A minibinder at the surface of Msr2723

The target was Msr2723, a protein from the bacterial order Hyphomicrobiales, and the sequence used may represent a single domain of it.

Target sequence: MDRGPKKVAEPRPAPWRKRRNPMKQFHCGSLVPGCEWHTRADEEAEVMRRAVEHMRETHGETTIRETMIEAIRSRIEKVRDAA

Starting binder, 94 residues: MSVLEEIRKFLEEFEGMMSEDSEKAVKAFLEKIDKASAEEAIEIYEEIKKEFGKGGMILTGIVNILAEALENGEEIPEEALKEVKEKLKKIIES

Computed backbone of the complex, before any changes:
Amino acid sequence: MDRGPKKVAEPRPAPWRKRRNPMKQFHCGSLVPGCEWHTRADEEAEVMRRAVEHMRETHGETTIRETMIEAIRSRIEKVRDAA
Amino acid sequence: MSVLEEIRKFLEEFEGMMSEDSEKAVKAFLEKIDKASAEEAIEIYEEIKKEFGKGGMILTGIVNILAEALENGEEIPEEALKEVKEKLKKIIES
């Protein structure tokens, strides 16, 4: 079994590789004018879950239809690093 | 963007997103704003919110657009309120 040079290459990710999955964000004001609520999460699904909860709790939209899901999803943005 | 353009953009995007719970609030709002000013419409919204517990996203968005314009010292054109009534009626009756 060859254990030599192939094992020497340490898989040390470059610092910039740790950020290949940018966070996602949603600002409710992009959907409901004047609403200041927003959230950020690592995954779009979590952003969606939080946004749906906000629509229920803050705006009283208790039946979340597919059109609402699409409206929120289209407004979920990637958070970009400066430069 | 003018108040009228903001209202049009908002209402156009959200036709068909209203829940049944929000529909009741919108219907009550429509019944009360027939001849209301923008300031009266905001007061009516607050009454609706107290009565139903929440105003729903559509009424909240409309009122926030109107309130921001009034806070900025802007006059609300009569067309803006007419658009609100026409679009809400269409949304409910469609």

The target's site combined nonpolar side chains, including L31, V32, P33 and M68, with a polar stretch that ran out of a helix into a loop, from E57 to T63. The starting binder met it with three helices and two loops. All structures and binding outcomes described here were predicted by computation, not measured. Each variant was made from the best design so far, the incumbent, and compared with it. Mutations always refer to the binder.

The first variant, D21M, was predicted to weaken binding. The loop aspartate had hydrogen-bonded to target T62, whereas methionine rested against target G60. Nearby, binder S19 lost its backbone hydrogen bond to target E61 and its contact with T63, suggesting that the small polar residue had helped seat the loop.

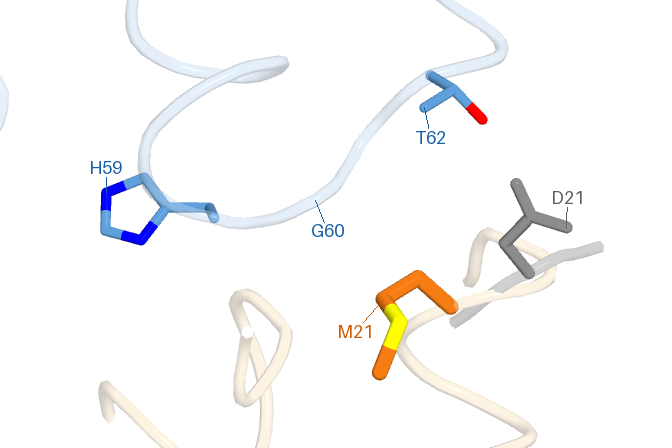
D21M beside target H59, G60 and T62, with the old side chain gray, the new one orange and target residues blue. Throughout, dashed lines are the polar contacts of just the one model drawn; the text counts only contacts that most of the models share.

Together, F10Y, F14I, M17T and G61M were predicted to weaken binding greatly. The phenylalanines of the first helix had covered target P33, L31 and R75, and binder M17 had lain against target T67, M68 and A71. The variant could not be placed reliably on the target. Lost nonpolar surface or crowding at binder position 61 may have contributed.

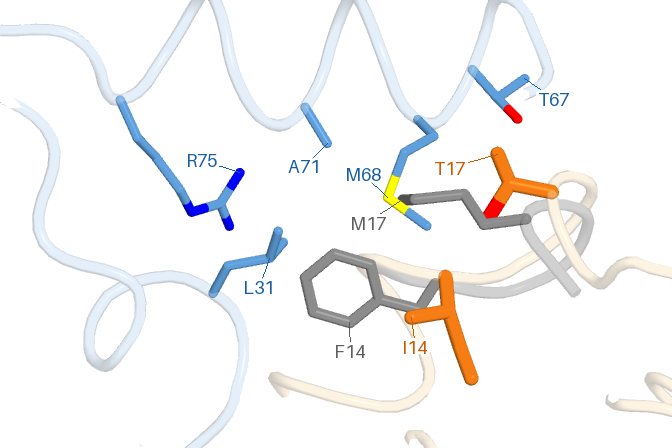
M17T and F14I, superimposed on the incumbent's pose, near target L31, T67, M68, A71 and R75.

K54V left predicted binding essentially unchanged and was not kept. The long loop lysine had stretched along target E57 through G60, while valine reached only G60. That extra packing apparently mattered little.

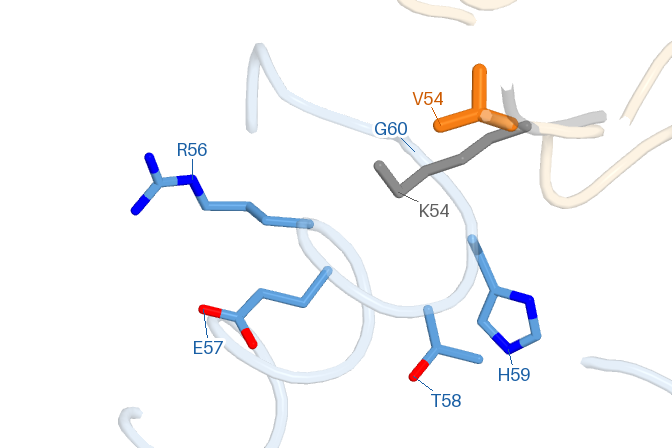
K54V alongside target R56 through G60.

A variant with M17L, S19T, D21N and K54R was predicted to weaken binding sharply. These loop positions had supplied packing around target M68 and H59 and hydrogen bonds to target E61 and T62. Each mutation was chemically conservative, yet together they left no trustworthy model of the complex, and their effects could not be separated.

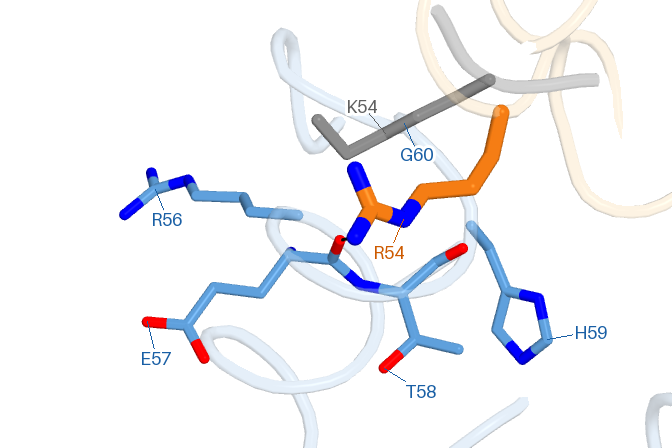
K54R with target R56 through G60.

N64V alone was predicted to weaken binding severely. From the fourth helix, asparagine had hydrogen-bonded to the backbone of target P33 and fitted against P33 and G34. No dependable binding arrangement emerged with valine, plausibly because its side chain cannot donate a hydrogen bond to a backbone carbonyl.

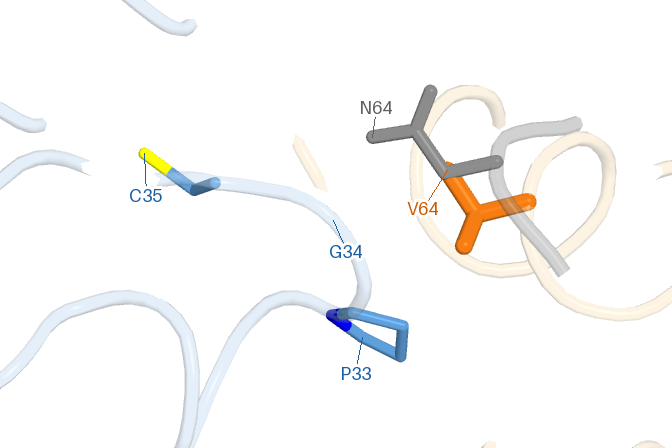
N64V opposite target P33, G34 and C35.

One helical turn away, T60W was predicted to weaken binding. Tryptophan kept threonine's contact with target V32, extended to T58 and H59, and hydrogen-bonded to the backbone of P33. Binder N64, however, lost its own bond to that backbone. The large ring seemed to gain its contacts at the expense of a better one.

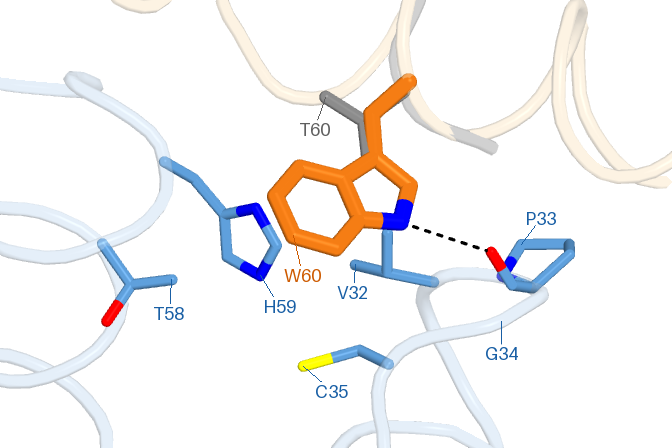
T60W among target V32, P33, G34, T58 and H59.

Pairing K54R with I65V was also predicted to weaken binding. Of lysine's partners, arginine retained only target G60, while valine in the fourth helix still met target P33. Binder D21 lost its hydrogen bond to target T62. Since K54V had shed the same packing harmlessly, the lost bond or the smaller residue at 65 was a likelier cause.

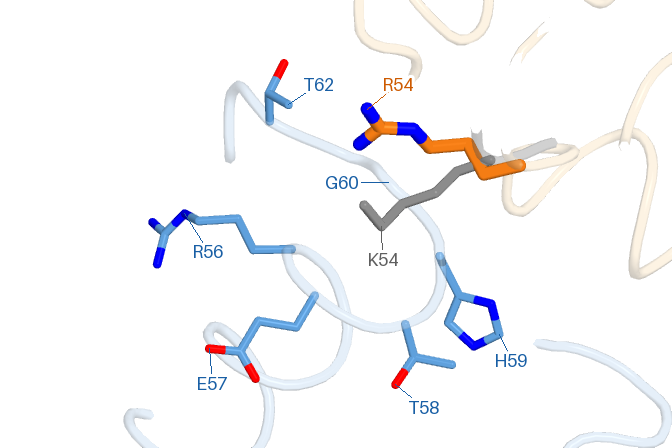
K54R near target R56 through G60 and T62.

With S22K, binding was predicted to weaken greatly. Serine in the second helix had hydrogen-bonded to target E61, as had binder S19 and the backbone of binder M57. The variant had no reliable placement. Although lysine complements glutamate in charge, it was probably too long for such a closely surrounded partner.

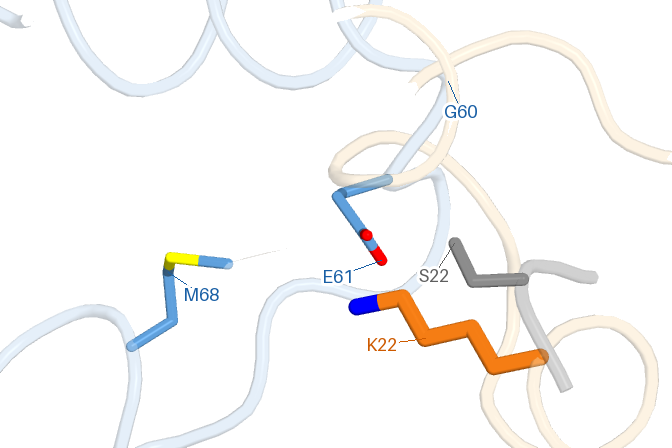
S22K, superimposed on the incumbent's pose, with target G60, E61 and M68.

The combination of F14W, G16L, S19T and D21R was predicted to weaken binding. Neither tryptophan nor arginine found a steady partner, and leucine lacked glycine's backbone bond to target T67, although binder M17 gained one. Threonine lay against target M68 instead of bonding to E61, and binder S22 lost its bond to that glutamate too. The loop appeared to have shifted away from its polar partners.

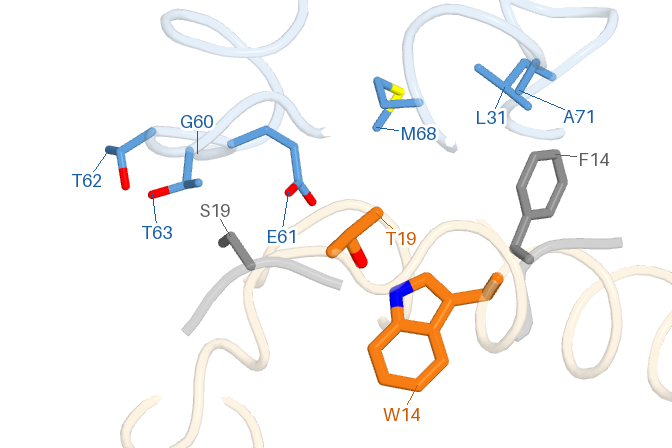
S19T and F14W with target L31, E61, T62, T63, M68 and A71.

F14M was predicted to strengthen binding greatly, and this variant became the incumbent. Phenylalanine had pressed against target L31 and R75, whereas methionine merely grazed L31, and binder M57 stopped packing against that leucine. These contacts did not explain the gain. A flexible chain may simply have been easier to accommodate than a rigid ring.

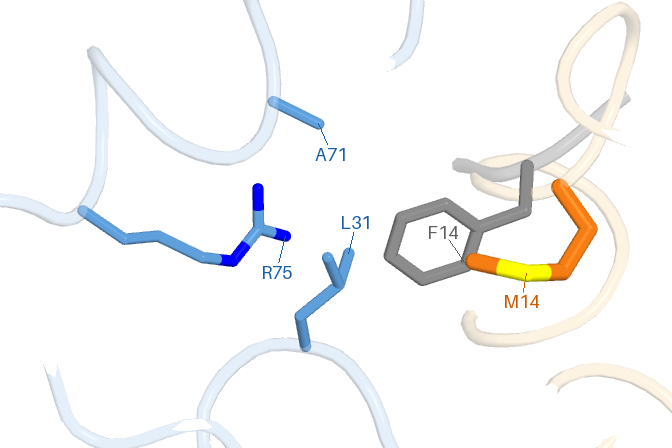
F14M beside target L31, A71 and R75.

On this background, M14Y, S22A, G56S and T60I were predicted to weaken binding markedly. Tyrosine made no lasting contact, and alanine lacked the hydroxyl that had bonded to target E61. The backbone bond with target H59 passed from binder position 56 to 57, while isoleucine leaned on target H59 rather than V32. Any of these changes could have contributed.

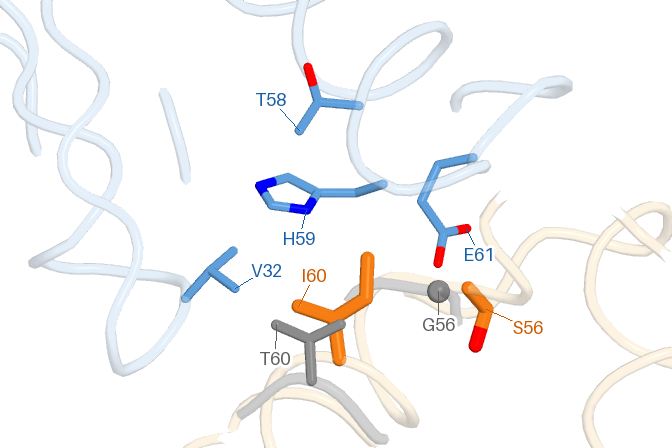
T60I and G56S with target V32, T58, H59 and E61.

Binding was predicted to weaken severely with F52Q, M57F, G61F and E71K. In the fourth helix, M57 had nestled among target V32, M55, H59, E61 and M68, and binder G61 had skimmed target V32 and P33. The other two positions had made no steady target contact. No credible complex was obtained, perhaps because the new rings overfilled the interface.

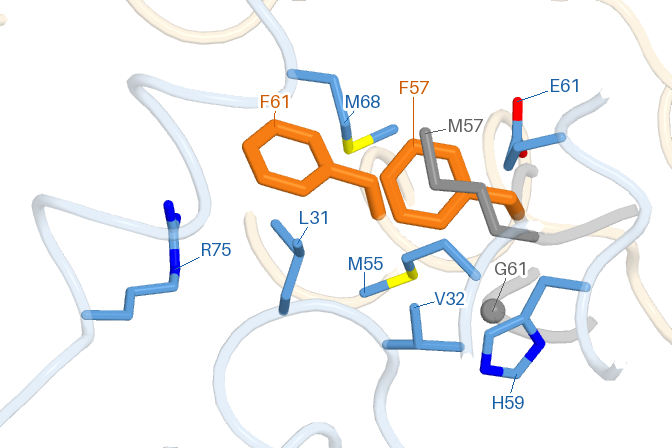
M57F and G61F amid target L31, V32, M55, H59, E61 and M68.

A variant carrying F10Y, K54R, M57V and I65L was predicted to weaken binding. Tyrosine and leucine still met target P33, and arginine kept lysine's partners. Valine lost only target M55, while binder M14 settled against target L31. Such modest changes offered no clear explanation.

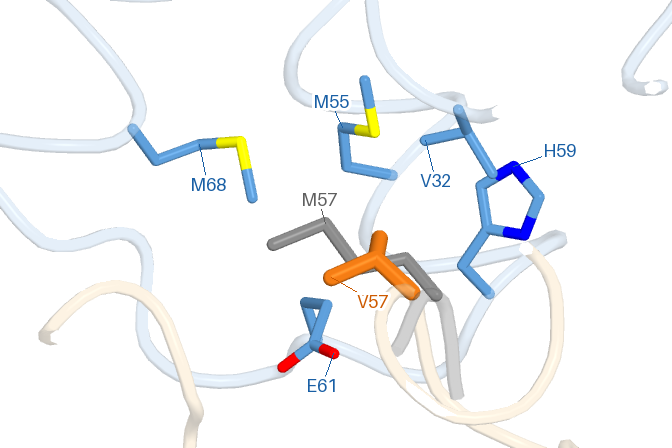
M57V with target V32, M55, H59, E61 and M68.

M17Y with G56H was predicted to weaken binding sharply. Tyrosine bonded to the backbone of target T67 but lost A71, and histidine gave up glycine's backbone bond with target H59. Binder G55 and M57 formed new backbone bonds, while binder G16 and S19 lost theirs to target T67 and E61. Both loops seemed to have rearranged around the bulkier residues.

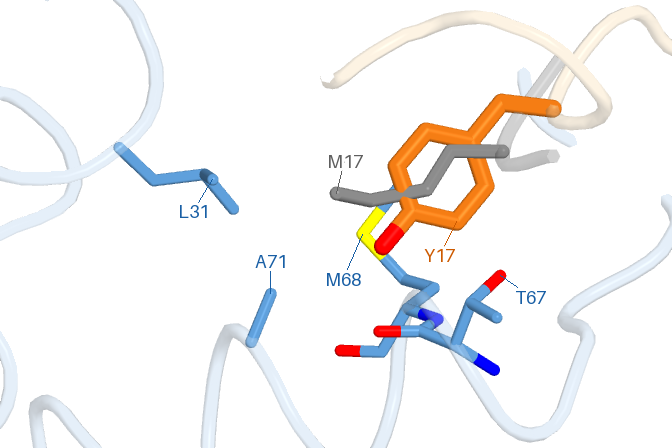
M17Y near target L31, T67, M68 and A71.

M1P, G55T, M57V and A67K were predicted to strengthen binding, and all four passed into the incumbent. Binder positions 1 and 67 had no steady target contact before or after, and the loop threonine only brushed target H59. Valine again kept all of methionine's partners except target M55, and binder K54 gained a hydrogen bond to the backbone of target E57. Replacing a flexible glycine may have steadied the loop, but no mutation could be credited alone, and M57V had also appeared in a losing variant.

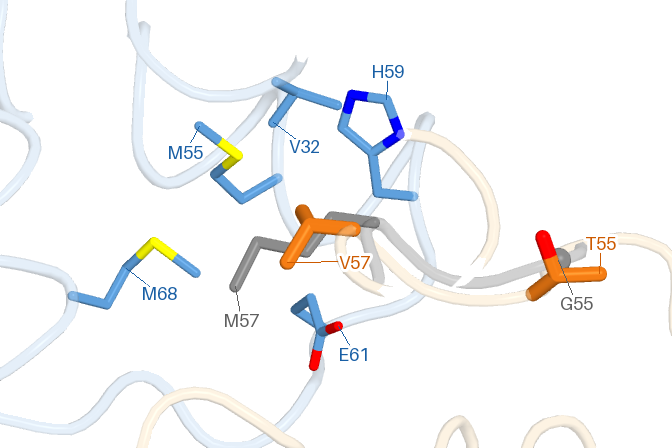
M57V and G55T with target V32, M55, H59, E61 and M68.

Next, T55S, V57F, V63L and K87F were predicted to weaken binding greatly. Of the four, only F57 engaged the target steadily, adding target M55 to valine's partners. Binder M18 and E20 picked up target R65 and T63, but binder G16 and S19 again lost their backbone bonds. The ring may have displaced that loop.

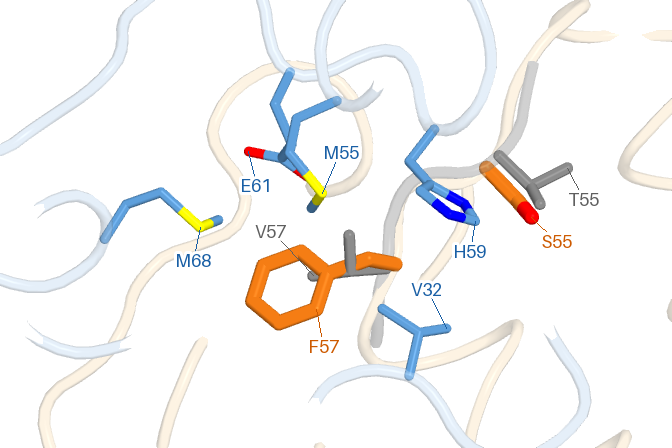
V57F and T55S beside target V32, M55, H59, E61 and M68.

G16Q, D21N, I58L and N64I together were predicted to weaken binding severely. Binder D21 and I58 had made only glancing contacts, whereas G16 and N64 had hydrogen-bonded to target T67 and P33. The variant could not be positioned with confidence. By analogy with N64V, loss of the asparagine was the leading suspect.

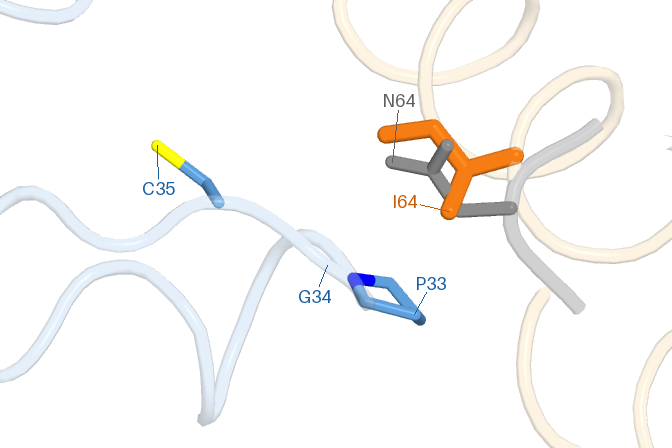
N64I facing target P33, G34 and C35.

F10K with G16D was predicted to strengthen binding, and both were retained. Lysine preserved phenylalanine's contact with target P33 and added a hydrogen bond to the backbone of L31, despite the like charge of nearby target R75. Where glycine had bonded through its backbone to target T67, aspartate packed and hydrogen-bonded there and used its backbone to engage target R65. Binder M14 also reached target V32. The new polar contacts plausibly outweighed any repulsion, though neither mutation was tested alone.

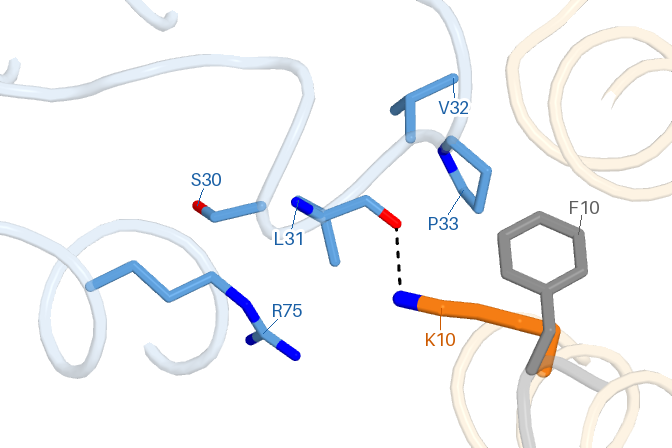
F10K with target S30, L31, V32, P33 and R75.

This last incumbent was the best design overall. It carried M1P, F10K, F14M, G16D, G55T, M57V and A67K, had a confidently modelled interface, and was predicted to bind far more strongly than the starting binder.

Final sequence: PSVLEEIRKKLEEMEDMMSEDSEKAVKAFLEKIDKASAEEAIEIYEEIKKEFGKTGVILTGIVNILKEALENGEEIPEEALKEVKEKLKKIIES

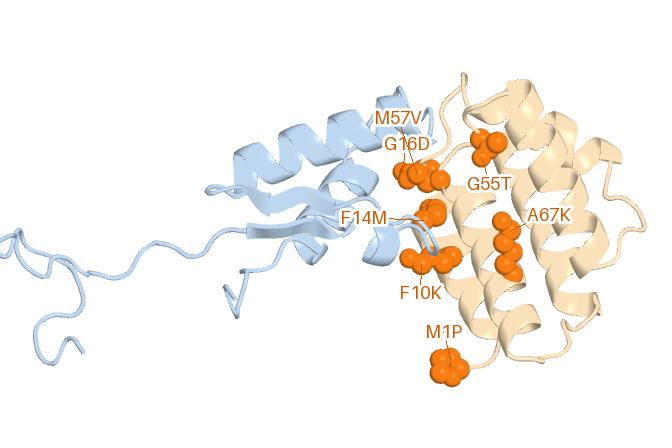
The final complex, with the target pale blue, the binder pale orange and side chains that differ from the start as orange spheres.

For this target, the predictions favored short polar side chains around moderately sized nonpolar ones. Single mutations supported binder S22 at target E61, binder N64 at the backbone of target P33, and binder D21 at target T62. The final model also held hydrogen bonds from binder S19 and G56 to target E61 and H59, and a salt bridge from binder E13 to target R75. Near target L31 and V32, methionine was preferred to phenylalanine at binder position 14, and threonine to tryptophan at 60.

Evidence from combined mutations, necessarily less certain, favored lysine at binder position 10 with aspartate at 16, methionine at 17, and valine or methionine at 57, while K54V alone suggested some latitude at 54. The predictions argued against aromatic bulk at 14, 17, 57 and 60, a long lysine at 22, and nonpolar replacements at 64. Added contacts repeatedly failed to improve predicted binding when they came at the cost of the hydrogen bonds to target E61 or P33.